A nanobody against a Bacteroidota 1,4-alpha-glucan branching enzyme

Target sequence, possibly a single domain of the enzyme: METSKQTSNHQQIKQWAEERNGVPTRIKGTGNSTSDGVLRIHFPEHSNADDFEEISWDDFFETFDDKNLNFLYQDEKEDGETSTFHKFVNKD

Starting nanobody: QVQLVESGGGLVQAGGSLRLSCAASGFTFEILVMHWYRQAPGKEREWVAAIIVEIDYTHYADSVKGRFTISRDNAKNTVYLQMNSLKPEDTAVYYCNVIELLTPNRVARYWGQGTQVTVSA

Here is the predicted structure of the unmutated complex.
């Protein structure tokens, strides 16, 4: 009984994020180049701008592909509300 | 309470090796990244190496590639820095840094107190 989905499809990830007003980011201090760092999708109830560096979707997916990642995500929480849960995991 | 305890620093001759450890405890949530930074006297703190925990992805500053190796022991929640072929320019205080994911929108950052590495000519 899985409550999570996985995908490597760029448009699917972008759509999931933008439907939730999420923007592509990397956590500051986790990389030295566009292909480095810890990717996150950052959502609008944030006041923690100092922790996240907004990047383009192109740079986001360049890092995603370079690190051979899958996107683990949920559409809804257990109570039916929209979920923002996501992780990046290794492709098998 | 969150604690980071570094160890393994010391004085070593150029060309020698040291292994730094950072024991991390008291975290409630997911650890995203463990880093090593260093700061020489009169200089800005500089990033040295990182390991992205979920995927065991390691990356290094150009100045240490091929000489330093970052690794992690999941069972002990400990990060290591194996430093080989040490040079006098590696002399610095080395800091462990950990990033914890508190919520999808919030991280917490923690710093250790640092451990001194001195490389003599």

The site combines strand residues of the target, including I27, R40, K87 and V89, with neighboring loops and short helices. The nanobody's CDR1 lies near target T30 and V38, CDR2 near K67 and V89, and CDR3 near R40, F43 and D51. Numbering is sequential along each chain and follows no antibody scheme.

All structures and binding effects here are computed from modelled interfaces, not measured. Every replacement is in the nanobody, and each variant is compared with the parent, the best design up to that point.

Q: Nanobody L101, in CDR3, packs against target R40. What does L101K do?

A: Predicted affinity is lower, and the variant has no reliable pose. Leucine can rest along the arginine's hydrocarbon stem, whereas lysine probably brings like charges together.

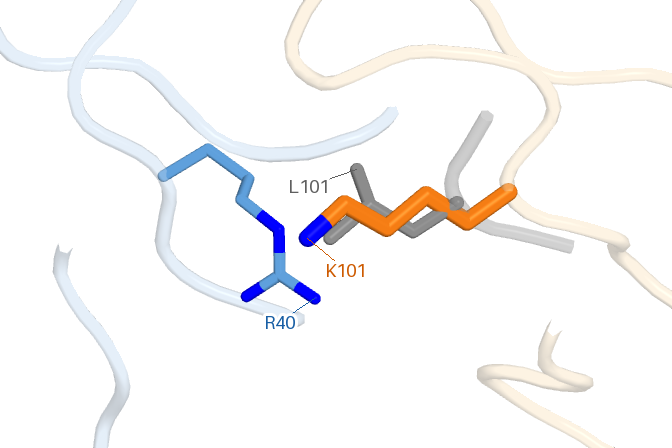
L101K beside target R40, with the old side chain gray, the new one orange and the target blue. The close-ups each come from a single predicted structure, whose polar contacts are dashed; only those that persist from model to model count as bonds in the text.

Q: In CDR2, I55 packs against target L69, V89 and N90, with a backbone hydrogen bond to N90. In CDR3, N105 bonds to the target's F43 backbone and contacts F43 and H46. What about I55A/N105H?

A: Predicted affinity is about the same, so the parent stays. Alanine retains only V89, while histidine contacts F43 and H46 and makes a backbone hydrogen bond to target S47. Gains and losses may cancel.

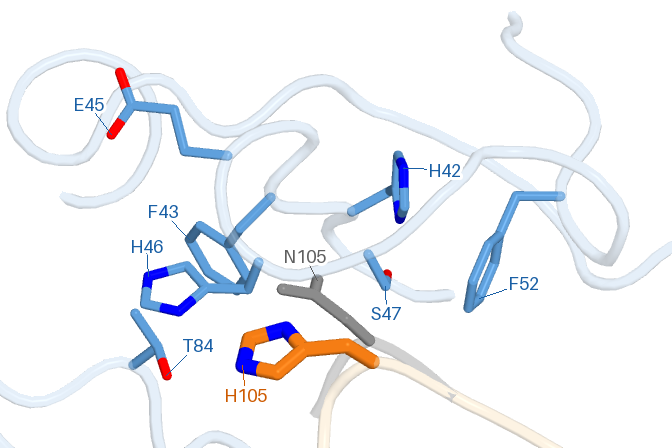
N105H among target H42, F43, H46 and S47.

Q: I99, in CDR3, grazes target I27, and N105 bonds to the target's F43 backbone. How does I99Y/N105L fare?

A: It has lower predicted affinity and no dependable pose. Tyrosine may crowd its position, and leucine's side chain cannot hydrogen-bond, but their effects cannot be separated.

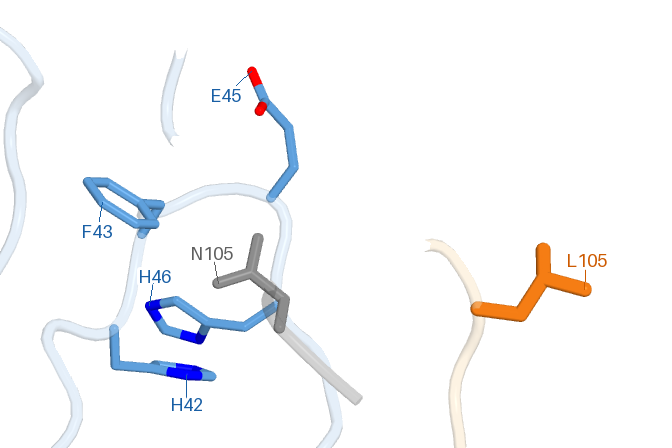
N105L laid onto the parent's pose, near target H42, F43 and H46.

Q: I52, in CDR2, rests on target V38. What happens with I52V?

A: Predicted affinity hardly moves, and the parent is kept. The shorter valine only brushes V38, suggesting that close packing here matters little in this parent.

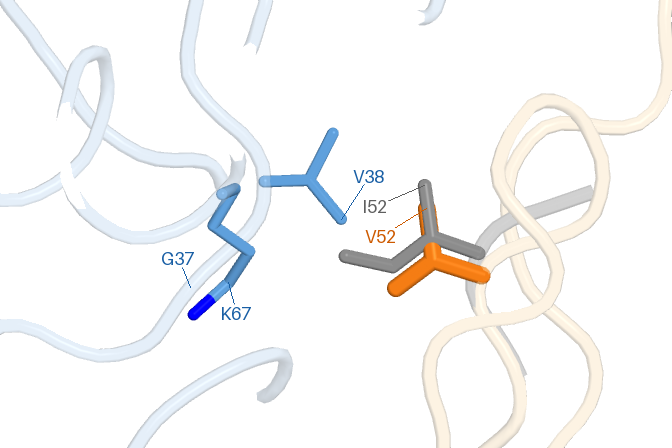
I52V near target G37, V38 and K67.

Q: What does I99S do to the nanobody residue that lightly touches target I27?

A: It lowers predicted affinity and leaves the pose uncertain. So faint a contact hardly explains this. The hydrophobic isoleucine may help support CDR3 itself.

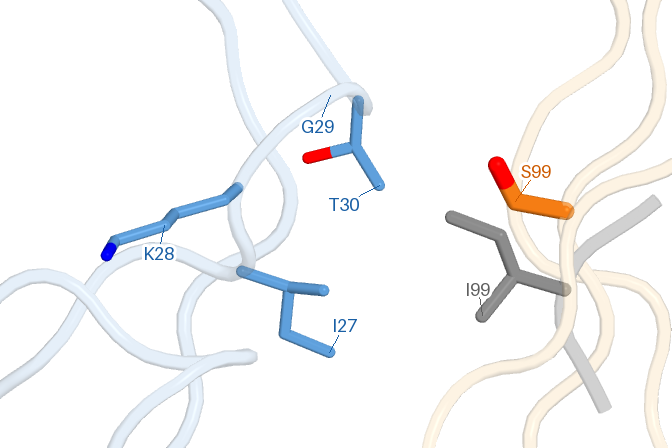
I99S beside target I27, K28, G29 and T30.

Q: H59, in CDR2, bonds to the target's T30 backbone and packs against D36. What comes of H59L?

A: Predicted affinity is essentially unchanged, so the replacement is not adopted. Leucine skims target T30, D36 and G37, and the lost hydrogen bond seems dispensable at this stage.

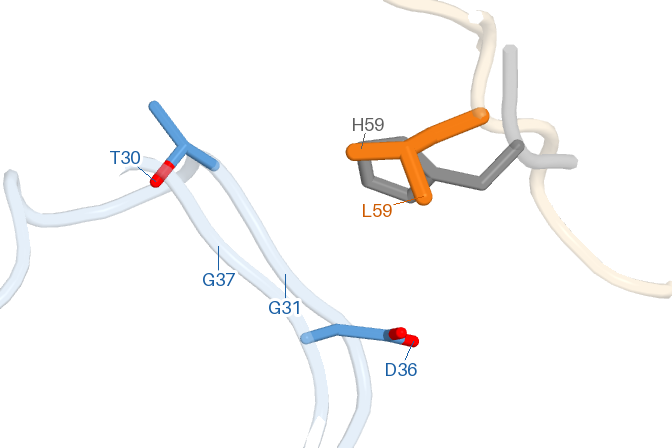
H59L near target T30, D36 and G37.

Q: I99 grazes target I27, while P104, also in CDR3, brushes target R40, I41, F43 and T84. What about I99T/P104L?

A: The pair gives lower predicted affinity, with no trustworthy pose. Threonine's polarity may be unwelcome, as serine's seemed to be, or losing proline may loosen the loop.

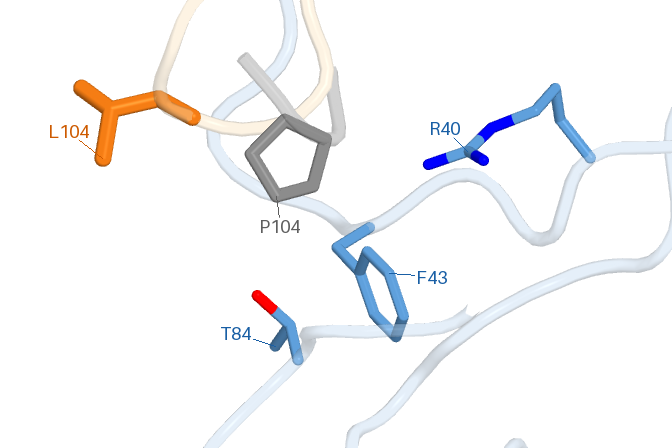
P104L laid onto the parent's pose, near target R40, F43 and T84.

Q: L32, in CDR1, just reaches target I27. R109, in CDR3, forms a salt bridge with target D51 and bonds to the K28 backbone. How does L32F/R109K compare?

A: Predicted affinity is lower, and no clear pose emerges. Lysine keeps the charge but may not span both partners as arginine's broad tip does. The bulkier phenylalanine could equally be responsible.

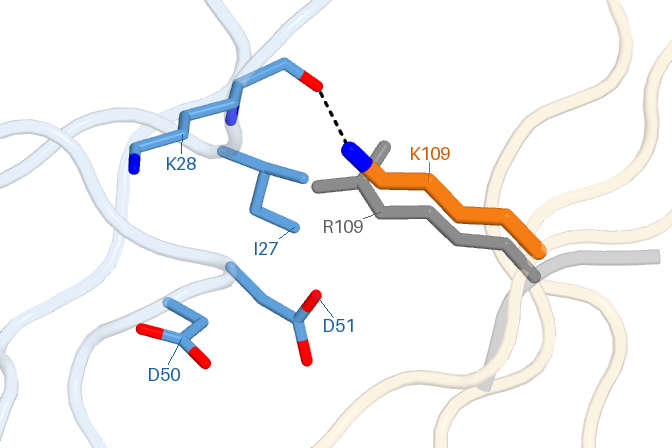
R109K near target I27, K28 and D51.

Q: I55 sits against target L69, V89 and N90, and N105 against target F43 and H46. What follows from I55N/N105R?

A: Predicted affinity falls, and the model cannot place the variant with confidence. A polar amide may suit the hydrophobic patch poorly, or arginine may be too long for its site.

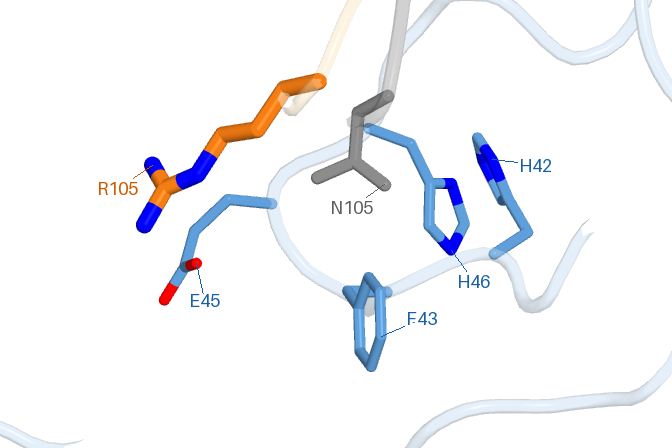
N105R laid onto the parent's pose, near target H42, F43 and H46.

Q: N105 both contacts target F43 and H46 and bonds to the F43 backbone. What does N105S do alone?

A: Predicted affinity stays level, and the parent remains. Serine gives up the packing but keeps the hydrogen bond, so a small polar residue appears sufficient.

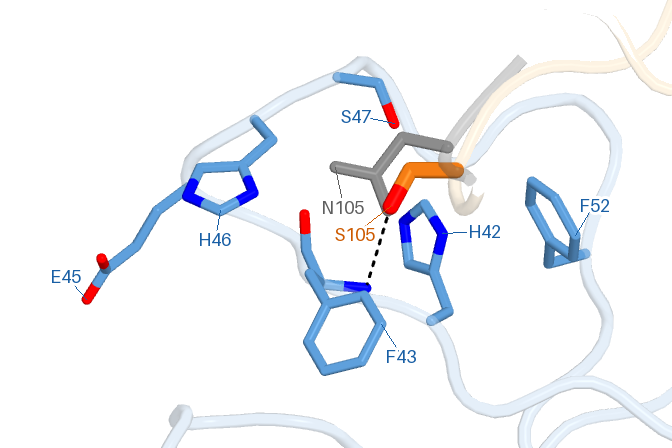
N105S among target H42, F43 and H46.

Q: V107, in CDR3, packs against target D51. What is the effect of V107I?

A: Predicted affinity is higher, and this variant becomes the parent. Isoleucine keeps D51 and also reaches target I27, probably burying more hydrophobic surface with its extra carbon.

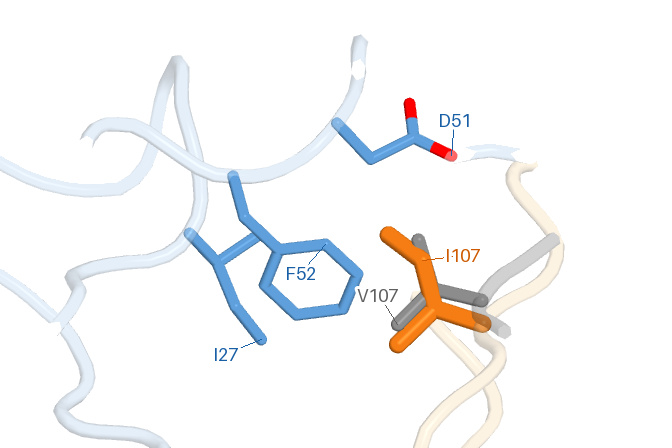
V107I beside target I27, D51 and F52.

Q: H35, in CDR1, lightly touches target G29 and T30, and R106, in CDR3, grazes target H46 and N48. What about H35F/R106Y?

A: Predicted affinity is much higher, and both replacements pass to the new parent. Phenylalanine packs against target S33 and tyrosine against N48. Nanobody W47 also gains S33, and I52 and Y57 gain T34, although nanobody E30 loses its salt bridge to target K87. A closer fit around the S33–T34 loop is a plausible cause, but neither replacement is tested alone.

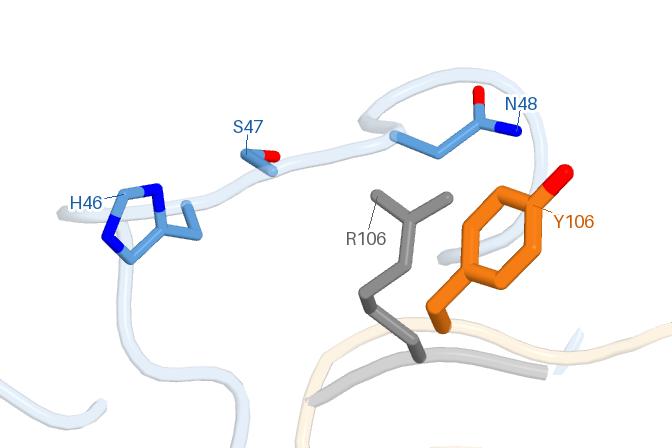
R106Y near target H46, S47 and N48.

Q: Nanobody Y106 now lies against target N48. What does Y106E do?

A: It gives higher predicted affinity and is carried forward. Glutamate only brushes target F52, so its own contacts do not explain the result. The effect may be indirect: nanobody N105 gains a backbone hydrogen bond to target S47 and I55 reaches K67, while P104 leaves F43.

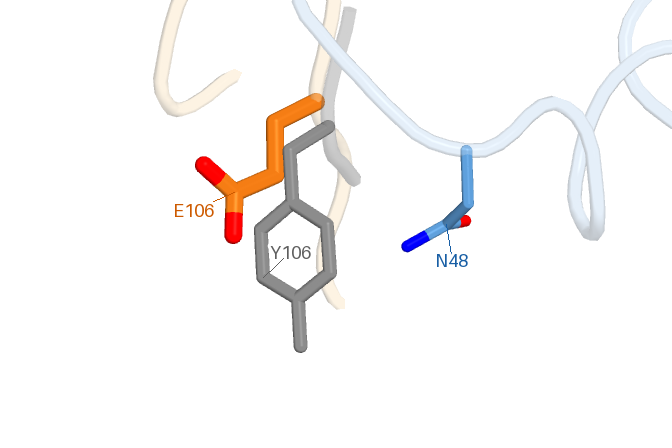
Y106E near target N48.

Q: F35 packs against target S33 and T34, and Y57, in CDR2, against target T34 and K67. How does F35A/Y57I fare?

A: Much lower predicted affinity results, along with a shifted pose. Alanine makes no stable contact, isoleucine keeps only K67, and nanobody W47 and I52 lose target S33 and T34. Removing both rings probably undoes the fit around that loop.

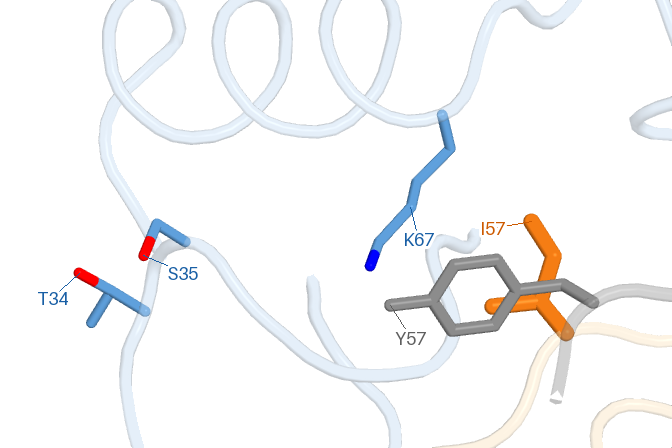
Y57I near target T34, S35 and K67.

Q: L101 rests on target R40, while N105 now hydrogen-bonds with target H42, F43 and S47. What happens with L101N/N105D?

A: Predicted affinity is far lower, and the pose moves. N101 bonds to R40 instead of packing against it. D105 keeps the S47 bond but loses those to H42 and F43, and the nanobody's S33 contacts disappear. Aspartate's side chain cannot donate a hydrogen bond, which may matter as much as losing leucine.

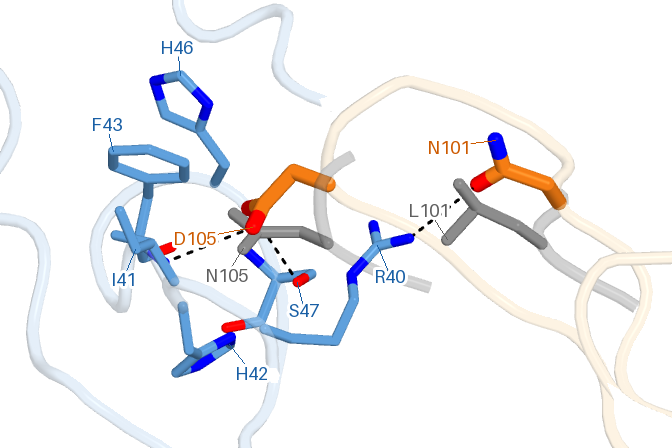
L101N/N105D near target R40, H42, F43 and S47.

Q: H59 now bonds to the target's N32 backbone and contacts S33, T34 and S35. P104 touches target T84 and bonds through its backbone to R40. What about H59G/P104L?

A: This variant's predicted affinity is lower. Glycine has no lasting contact, leucine's backbone bonds to target S47 instead, and nanobody E54 loses its salt bridge to target K87. Either lost packing at 59 or a more flexible CDR3 could account for it.

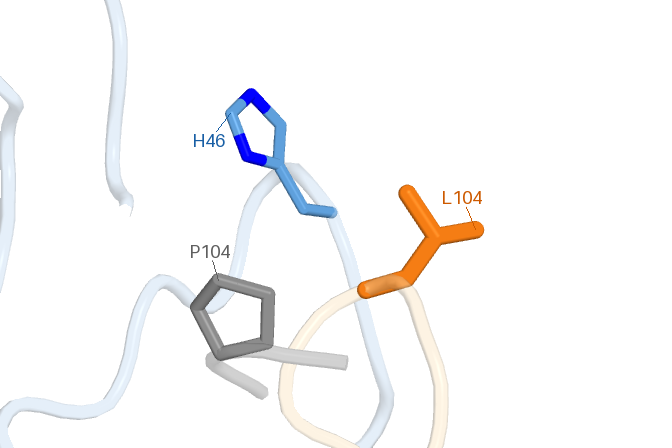
P104L near target H46, with the parent laid onto the variant's pose.

Q: Y57 packs against target T34 and K67. What does Y57D do?

A: Predicted affinity is lower. Aspartate forms a salt bridge with K67 but gives up T34, while nanobody I52 and I55 lose K67 and H59 loses its bond to target N32. An exposed charge pair apparently cannot replace the packing around the ring.

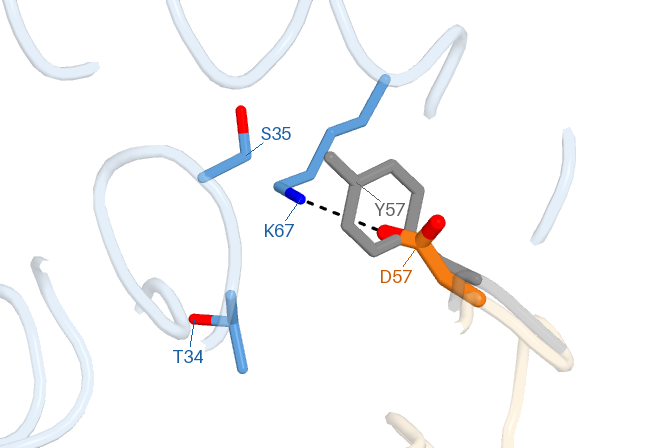
Y57D near target T34, S35 and K67.

The best design overall carries H35F/R106E/V107I. Its modelled interface is confident, and its predicted affinity is much higher than the starting nanobody's.

Final nanobody: QVQLVESGGGLVQAGGSLRLSCAASGFTFEILVMFWYRQAPGKEREWVAAIIVEIDYTHYADSVKGRFTISRDNAKNTVYLQMNSLKPEDTAVYYCNVIELLTPNEIARYWGQGTQVTVSA

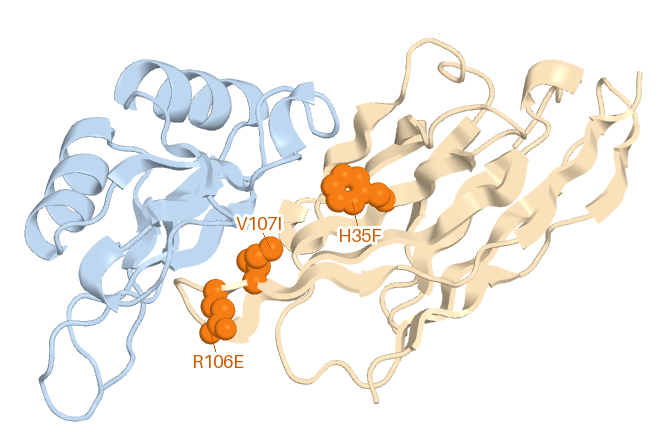
The final complex, with the target pale blue, the nanobody pale orange and side chains that differ from the start as orange spheres.

The predictions favor a binder that encloses the target's S33–T34 loop with rings, here F35, W47, Y57 and H59, though the evidence for F35 comes only from paired replacements. Alongside them, nanobody I55 covers target L69 and V89, and E54 pairs with target K87.

In CDR3, they favor hydrophobic I99 and I107 against target I27, leucine at 101 along target R40, and a neutral hydrogen-bonding residue at 105 facing target F43. Glutamate is preferred to tyrosine at 106, for unclear reasons. P104 and R109, the partner of target D51, seem worth keeping, although neither is replaced alone.

The predictions argue against a positive charge facing target R40, a small polar residue at nanobody position 99, and trading the ring at 57 for a salt bridge.